Engineer: How does a small helical protein grip a surface where hydrophobic side chains lie among charges and exposed backbone? The target is nicotinate-nucleotide pyrophosphorylase (carboxylating) from the Terrabacteria group.

Target sequence: MRMESMLAEAIDALVVASLSEDLGVASSALRVPGGVPDLLGRDVTSAAIVPHDARFTGHIVAREEGVVCGLPVVRRAWSMLSSAAGLAGAVEIEALVDEGASVTQGARIAEVTGNARVVLAGERSALNALMMLSGIATEAHRWQIEAGKDLIVVDTRKTAPGLRVMSKYAVAIGGASNHRYGLYDMALVKDNHLTFLGSITKTVVALRSAAFDLKLEVEADTVEQAVEAALSGADMVLLDNMDDETLAAAVAAVREVSRKTGLPVLTEASGSITFDRLARLRATGVDRVSSSALTLAAPIDFGLDELAR

Starting minibinder: MTPEEVAVKISRAEGLAVLEYPDNEKILKDALIVQGAIRRAKRQGKLTPELVEKFKKQALAVPEIKRLYDAQ

Predicted complex (target, then binder):
């Protein structure tokens, strides 16, 4: 499955889950044009007071500064809702900033026009996605700027369940980098794996029986383990829970192995990494730093402001 | 078989041999050397039929590895 297909499927899955829970309807029915009879009646407030043909014109507005991420999800939320209600094309979104743009408080992000019932019924689902993804992108941006050009900030698999692809998308929009998407696209040997063969060397050699072309990362707790991983044929060494002195020593040792073998081996710092440590990590010469802080970042706030009638 | 397919088969046989004979230091040493050489050659764009045949000859000189290669 290509990356574009994965993203499209993840956007649909996020939108379906959000609309399903907000309207109390089956997920499968939301995917069918006209698939939910009286769907807009499930927004009981709007159904009581908003005429069927009422129009809405307004803006999505940033309530705080940050990096915007999630405009494709916003578009899909209102388009899926419109279609499922039998009102395809009922809401038009005009982006006023690009995906990934830095914005200040009060910035207008998009113009929203259309059937007022559809706009209001989808508002929370659209804004929640934008808030969450922009929170991740904003934190990723903040970390990568602090890390500088020579230290790559990387995400992890510590993502909210069901939100892996969208969370990693937001990290990339924010200017940081993605680690493996799952267990399937890169090998990562951890402490728990090493117990089965008893050594890093045996484990790496055996892994090449199954995964000739996959990138291979090995977790190391000591400089000696990092050197063994590099000598054994790892592509990357994850330097786990090392203080700055030990980390710098491990980086230097791995680079020396790379020089001698002619096979580049990257280093990655991980384990309780804080934002305040990034400058010191840069000084160690480590190639990458991974943190769950990016994908677990708090949302940033947006609102929907109607223009005066 | 292409040179890359033969290289994969060699590398697999080396890894399987380490799995089957985890205490055999000669097998482990041969696997490190052969797999490393294959990886370097691939990185350099030099997995030629001639070079891969050299890797194959070295690997299959070890009876345990030859058996696992041939069983594929």
């Amino acid at each position: 499955m290509r990356m574009e297909s994965m993203l499209a499927e993840a956007i649909d899955a996020l939108v379906v889950a959000s609309l399903s829970e907000d309207l109390g309807v089956a997920s499968s029915a939301l995917r069918v044009p006209g698939g939910v009879p009286d769907l807009l009646g499930r927004d009981v407030t709007s159904a009581a007071i908003v005429p069927h043909d009422a129009r809405f014109t307004g803006h999505i507005v940033a309530r705080e500064e940050g990096v915007v991420c999630g405009l494709p999800v916003v578009r899909r939320a209102w388009s899926m809702l419109s279609s499922a209600a039998g009102l395809a094309g009922a809401v038009e979104i005009e982006a006023l900033v690009d995906e990934g743009a830095s914005v200040t408080q009060g910035a207008r992000i998009a113009e929203v026009t259309g059937n007022a019932r559809v706009v209001l019924a989808g508002e929370r689902s659209a804004l929640n996605a934008l808030m969450m993804l922009s929170g991740i992108a904003t934190e990723a941006h903040r970390w990568q700027i602090e890390a500088g050009k020579d230290l790559i900030v990387v995400d992890t698999r510590k993502t909210a369940p069901g939100l892996r692809v969208m969370s990693k998308y937001a990290v990339a929009i924010g200017g940081a980098s993605n680690h493996r998407y799952g267990l399937y696209d890169m090998a990562l040997v951890k402490d728990n794996h090493l117990t089965f063969l008893g050594s890093i060397t045996k484990t790496v050699v055996a892994l090449r029986s199954a995964a000739f072309d996959l990138k291979l990362e090995v977790e190391a707790d000591t400089v000696e383990q990092a050197v063994e991983a590099a000598l054994s044929g790892a592509d990357m060494v994850l330097l786990d829970n090392m203080d700055d002195e030990t980390l710098a020593a491990a980086v230097a040792a791995v680079r020396e192995v790379s020089r001698k073998t002619g096979l580049p081996v990257l280093t990655e710092a991980s384990g309780s990494i804080t934002f305040d440590r990034l400058a010191r990590l840069r000084a160690t010469g480590v190639d990458r730093v991974s943190s769950s802080a990016l994908t677990l970042a708090a949302p940033i706030d947006f609102g929907l402001d109607e223009l005066a009638r | 078989m292409t040179p890359e397919e033969v290289a994969v088969k060699i590398s697999r046989a080396e890894g399987l041999a380490v799995l089957e004979y985890p205490d055999n230091e000669k097998i482990l040493k041969d696997a490190l050397i052969v797999q490393g050489a294959i990886r370097r050659a691939k990185r350099q764009g030099k997995l030629t039929p001639e070079l891969v045949e050299k890797f194959k000859k070295q690997a299959l000189a070890v009876p345990e590895i030859k058996r696992l290669y041939d069983a594929q």

Analyst: Every structure and outcome here is computed rather than measured. The binder's residues run to 72, so any higher number belongs to the target. Two binder helices lie against the target helix carrying Val205 and Ser209. Val8, Ser11 and Ile38 gather around Phe212 in an adjoining loop, while the second helix reaches Asp235 and Leu263.

Engineer: What does Glu14→Gln + Asp23→Ser + Lys42→Asp do?

Analyst: Glu14 grazes Val205, Asp23 forms a salt bridge with Lys202, and Lys42 pairs with Asp213 while resting on Phe212. The predicted effect is negative, so the starting design remains the incumbent, our best so far. None of the replacements holds a steady contact. Losing the salt bridges is a plausible cause, though the changes cannot be separated.

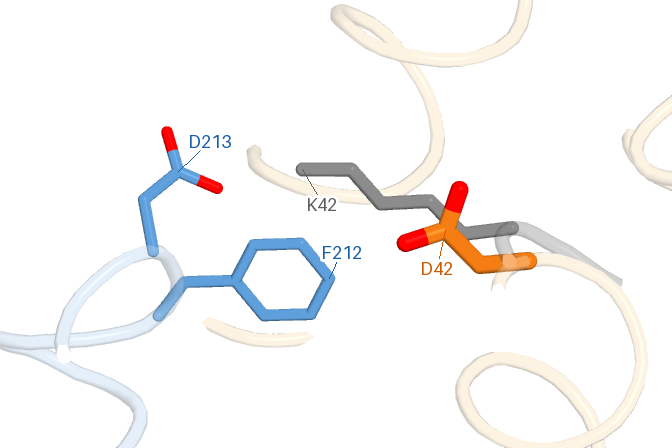
Lys42→Asp near Phe212 and Asp213, with the old side chain gray, the new one orange and target residues blue. In every panel, a dashed line is a polar contact in that particular model; a bond that most other predictions lack is treated as absent in the text.

Engineer: And Glu14→Met alone, at that light contact with Val205?

Analyst: This step has a positive predicted effect and is carried forward. Methionine finds no steady partner, so contacts do not explain the gain.

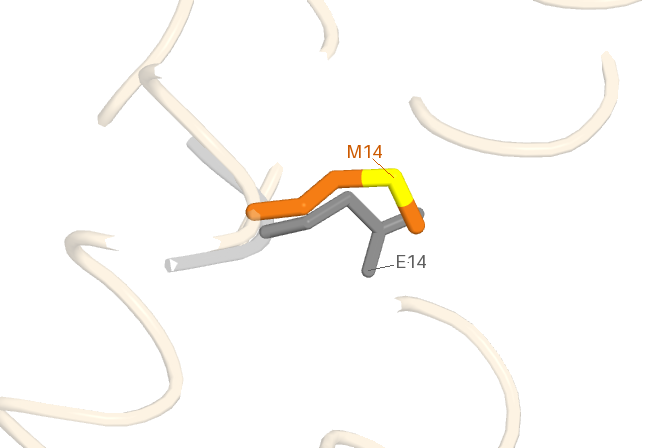
Glu14→Met, with no target residue close enough to draw.

Engineer: What about Ala31→Thr in the second helix?

Analyst: Ala31 just brushes Val205. The prediction is negative, and alanine stays. Threonine settles against Val205, but Leu28 leaves that residue, and Arg12 and Leu16 lose interactions with Ser209. New contacts at Arg208 apparently do not compensate in this background.

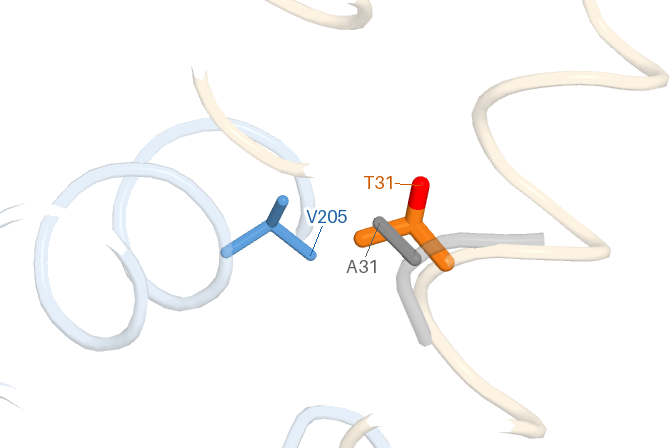
Ala31→Thr beside the target's Val205.

Engineer: How does Ile27→Tyr + Gln44→Lys fare?

Analyst: Both sit in the second helix without steady target contacts. The predicted effect is positive, and both join the incumbent. Neither new residue engages the target, so any benefit seems indirect. Elsewhere, Ser11 gains a hydrogen bond to the Arg208 backbone, Ala31 meets Val205, and Arg12 now bonds to Ser209 through its own backbone, while Leu16 and Val18 lose some packing.

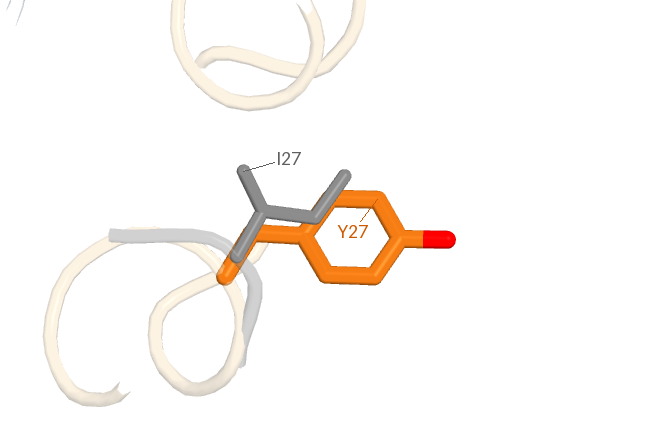
Ile27→Tyr, with no target residue near enough to show.

Engineer: What happens with Leu16→Ile?

Analyst: Leu16, in the first helix, now only skims Ser209. The change comes out negative in the prediction and is dropped. Isoleucine skims Ser209 too, while Ala31 loses its packing against Val205. A side chain that branches next to the backbone may suit this helix less well.

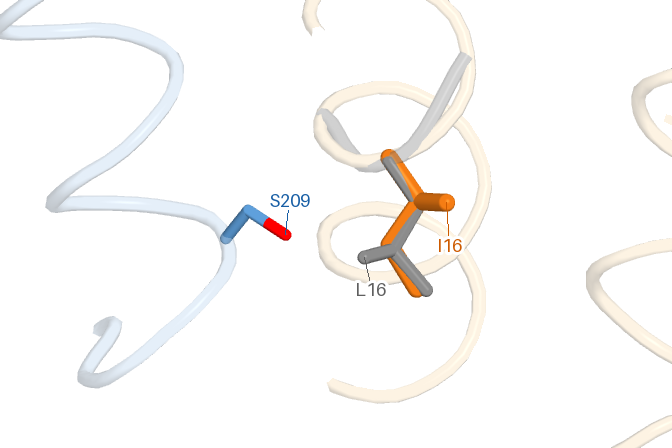
Leu16→Ile beside the target's Ser209.

Engineer: And Leu16→Tyr, at the same glancing contact?

Analyst: Its predicted effect is also negative, so leucine remains. The ring adds no real packing. Ser209 gains hydrogen bonds from Ser11, Gly15 and Gln35 and loses the one from Arg12, so extra hydrogen bonds alone do not guarantee a better design.

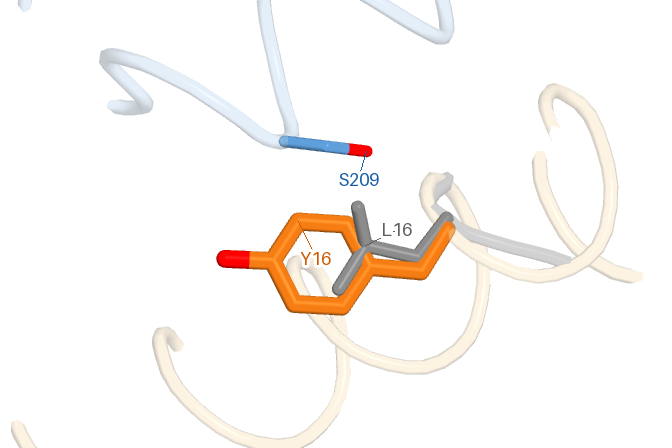
Leu16→Tyr with the target's Ser209.

Engineer: What comes of Gln35→Met + Gly36→Phe + Ile65→Gln?

Analyst: In the second helix, Gln35 lies against Val205 and Arg208 and hydrogen-bonds to the Val205 backbone, while Gly36 hardly reaches Leu263. Ile65, in the fourth helix, has no steady contact. The modelled effect is positive, and all three are kept. Met35 spreads across Val205, Arg208, Ser209 and Phe212, and Phe36 covers Leu231, Ser232, Gly233, Thr261 and Leu263. Arg40 gains a hydrogen bond to the Thr261 backbone, while Gln65 stays unengaged. Burying more nonpolar surface probably helps, but no single change can take the credit.

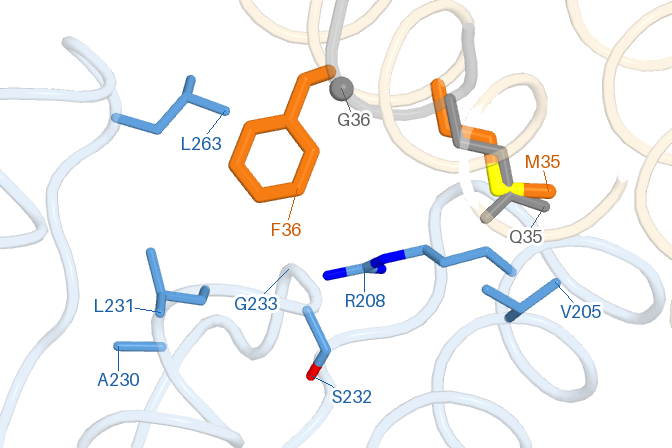
Gln35→Met + Gly36→Phe among Val205, Arg208, Ala230, Leu231, Ser232, Gly233 and Leu263.

Engineer: Take Leu19→Phe + Met35→Ile + Arg43→Asn.

Analyst: Leu19 in the first helix touches Leu197 and Ala206, Met35 spans Val205 to Phe212, and Arg43 rests on Pro264. The predicted effect is strongly negative, and the incumbent stands. Phe19 keeps only Leu197, Ile35 keeps only Arg208, Asn43 shifts to Leu263, and Phe36 loses Leu231. Shape seems to matter at 19 and 35, since both remain hydrophobic, though the blame may be shared.

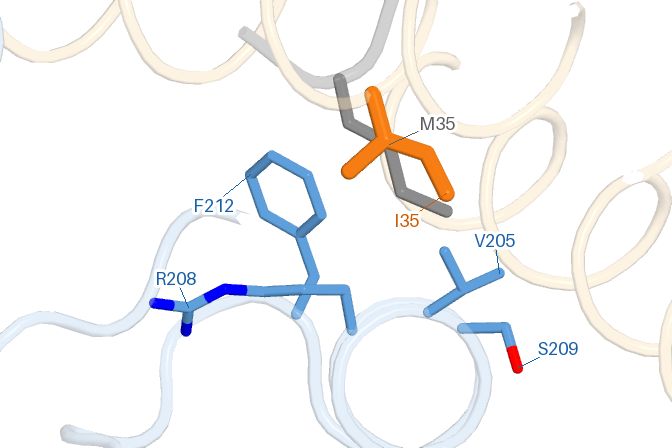
Met35→Ile with Val205, Arg208, Ser209 and Phe212.

Engineer: What about Leu19→Ala + Leu28→Phe + Leu32→Val?

Analyst: Leu19 holds Leu197 and Ala206. Leu28 and Leu32 share Thr201 and Val205, and reach Lys202 and Ser232 respectively. This step is strongly negative in the prediction and is discarded. The binder can no longer be placed reliably, so there are no new contacts to read. Reshaping these leucines together may spoil the fit along the target helix.

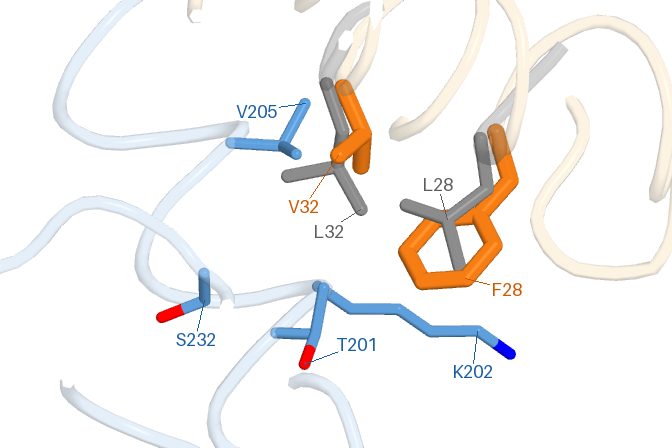
Leu28→Phe + Leu32→Val with Thr201, Lys202, Val205 and Ser232.

Engineer: How does Met35→Ala + Arg40→Met compare?

Analyst: Met35 has its broad contact, and Arg40 leans on Leu263 while bonding to the Thr261 backbone. The computed effect is negative, so neither is adopted. Ala35 scarcely reaches Phe212, Met40 meets Gly262 and Leu263 without the hydrogen bond, and Leu32 loses Thr201. Either the lost packing or the lost bond could be responsible.

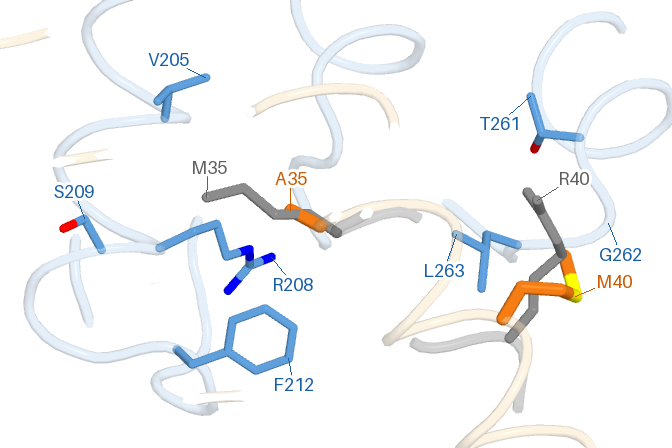
Met35→Ala + Arg40→Met with Val205, Arg208, Ser209, Phe212, Thr261, Gly262 and Leu263.

Engineer: And Arg40→Ala by itself, at that contact with Thr261 and Leu263?

Analyst: The predicted effect is negative, and arginine stays. Alanine still touches Leu263, but the Thr261 bond disappears and Leu32 slips off Val205. Both replacements at 40 lack that bond, which suggests that a long hydrogen-bond donor is useful there.

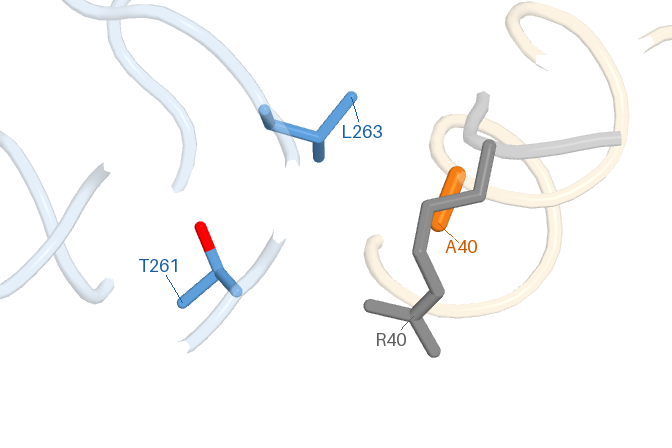
Arg40→Ala beside Thr261 and Leu263.

Engineer: What does Leu16→Pro do?

Analyst: Leu16 still has only its faint contact with Ser209. The prediction is strongly negative, leaving the incumbent unchanged. Proline keeps that contact and Ser11 gains a bond to Ser209, but Val8 loses Phe212, Arg12 loses its backbone bond to Ser209, and Leu28 loses Lys202. Proline lacks the amide hydrogen a helix needs, so it probably distorts the first helix.

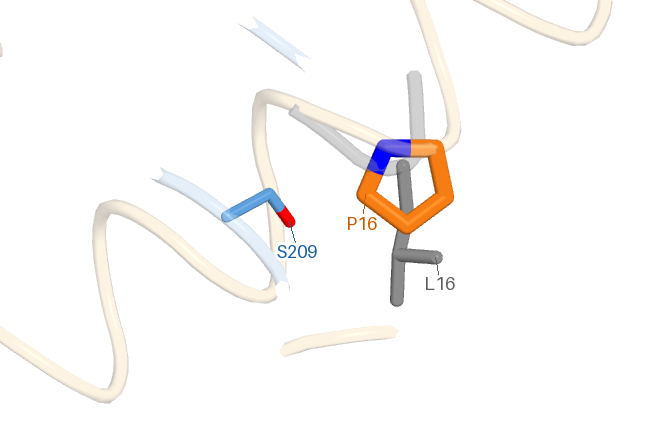
Leu16→Pro next to Ser209.

Engineer: What about Ala31→Thr on the present incumbent?

Analyst: Ala31 again just brushes Val205. Here the predicted effect is positive, and threonine is carried forward. It touches Val205 only lightly, while Leu28 loses Lys202 and Val205 and Met35 loses Val205. Those contacts do not explain the gain. Since the same change is negative in the earlier background, its value appears to depend on the surrounding sequence.

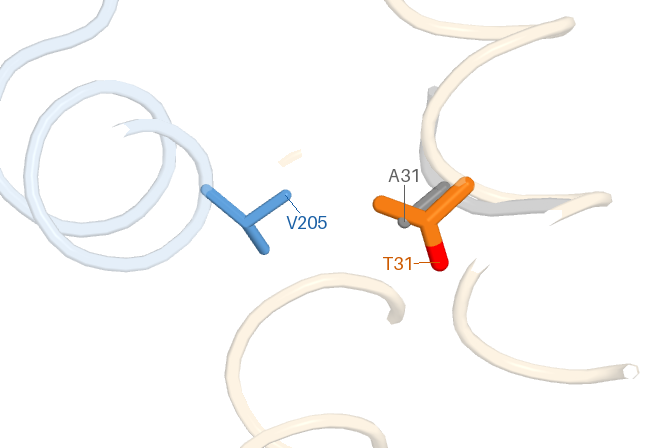
Ala31→Thr with the target's Val205.

Engineer: How about Arg39→Leu?

Analyst: Arg39, in the second helix, lies against Phe212, Gly233 and Leu263. It hydrogen-bonds to the Gly233 backbone and forms a salt bridge with Asp235, though it sits near the like-charged Arg208. A strongly negative effect is predicted, so arginine stays. Leucine retains Phe212 and Leu263 but makes neither polar interaction, and Arg43 leaves Pro264 and approaches Arg208. The bonds to Gly233 and Asp235 likely outweigh the nearby repulsion.

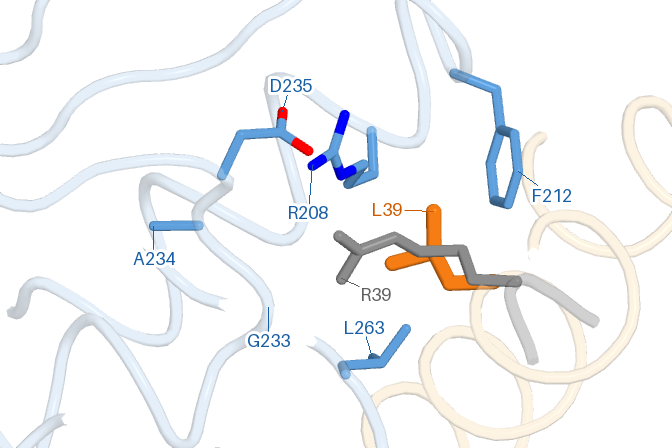
Arg39→Leu among Arg208, Phe212, Gly233, Ala234, Asp235 and Leu263.

Engineer: And Arg43→Leu, one helical turn along?

Analyst: Arg43 rests on Pro264. The predicted effect is roughly neutral, and the incumbent is retained. Leucine only grazes Gly262, Leu263 and Pro264, which suggests that this edge contact contributes little.

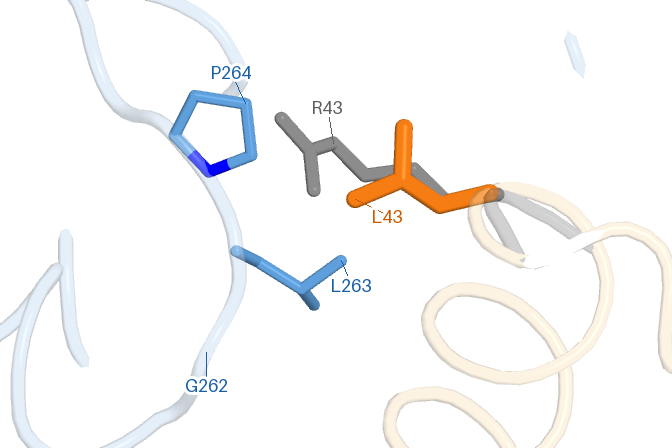
Arg43→Leu near Gly262, Leu263 and Pro264.

Engineer: What follows from Leu19→Trp + Arg39→Met?

Analyst: Leu19 sits against Leu197 and Ala206, and Arg39 has its packing and its bonds to Gly233 and Asp235. The pair has a strongly negative predicted effect and is not kept. Trp19 touches only Leu197, and Met39 only Phe212 and Leu263. The missing polar bonds echo Arg39→Leu and may suffice as an explanation, so tryptophan's own cost is unknown.

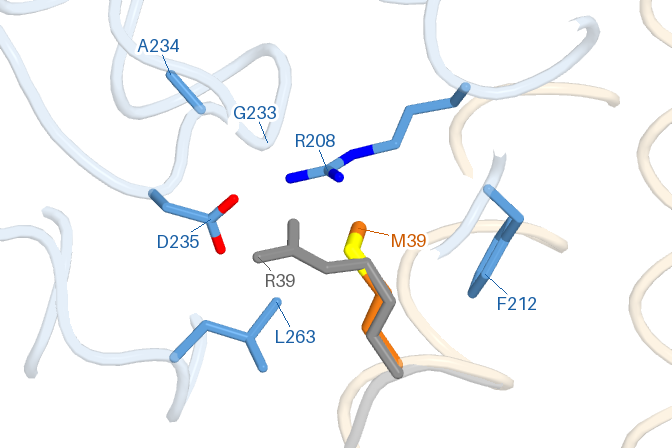
Arg39→Met among Arg208, Phe212, Gly233, Ala234, Asp235 and Leu263.

Engineer: Which design is best overall?

Analyst: The one carrying Glu14→Met + Ile27→Tyr + Ala31→Thr + Gln35→Met + Gly36→Phe + Gln44→Lys + Ile65→Gln. It is predicted to be far better than the start, with a confidently modelled interface.

Its sequence: MTPEEVAVKISRAMGLAVLEYPDNEKYLKDTLIVMFAIRRAKRKGKLTPELVEKFKKQALAVPEQKRLYDAQ

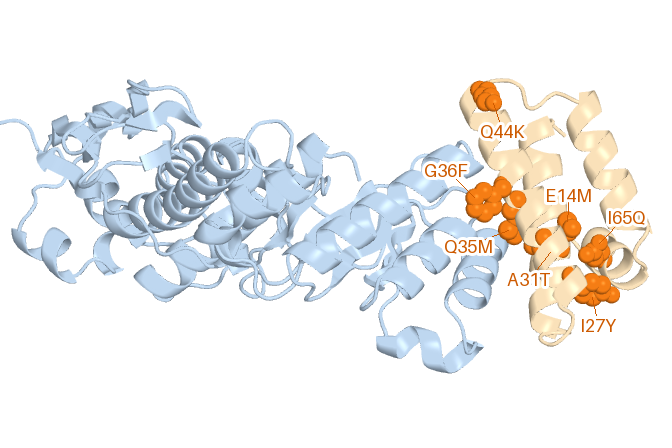
The final complex, with the target pale blue, the binder pale orange and side chains that differ from the start as orange spheres.

Engineer: So what does this target want from a binder?

Analyst: The predictions favor well-fitted nonpolar packing. Leucines at 19, 28 and 32 line the target's helical surface, while Val8, Ser11 and Ile38 surround Phe212. A flexible methionine at 35 reaches Arg208 and Phe212, and an aromatic ring at 36 covers the patch between Leu231 and Leu263. Support for these comes from modelled contacts and combined changes, not isolated ones.

They also favor long, positively charged side chains facing the target's loops: above all Arg39 for Asp235 and the Gly233 backbone, then Arg40 for the Thr261 backbone, and probably Lys42 for Asp213. Position 43 tolerates leucine, and threonine at 31 depends on context. The predictions disfavor replacing Leu16, especially with proline, reshaping the interface leucines together, and trading the polar bonds at 39 or 40 for nonpolar contact alone.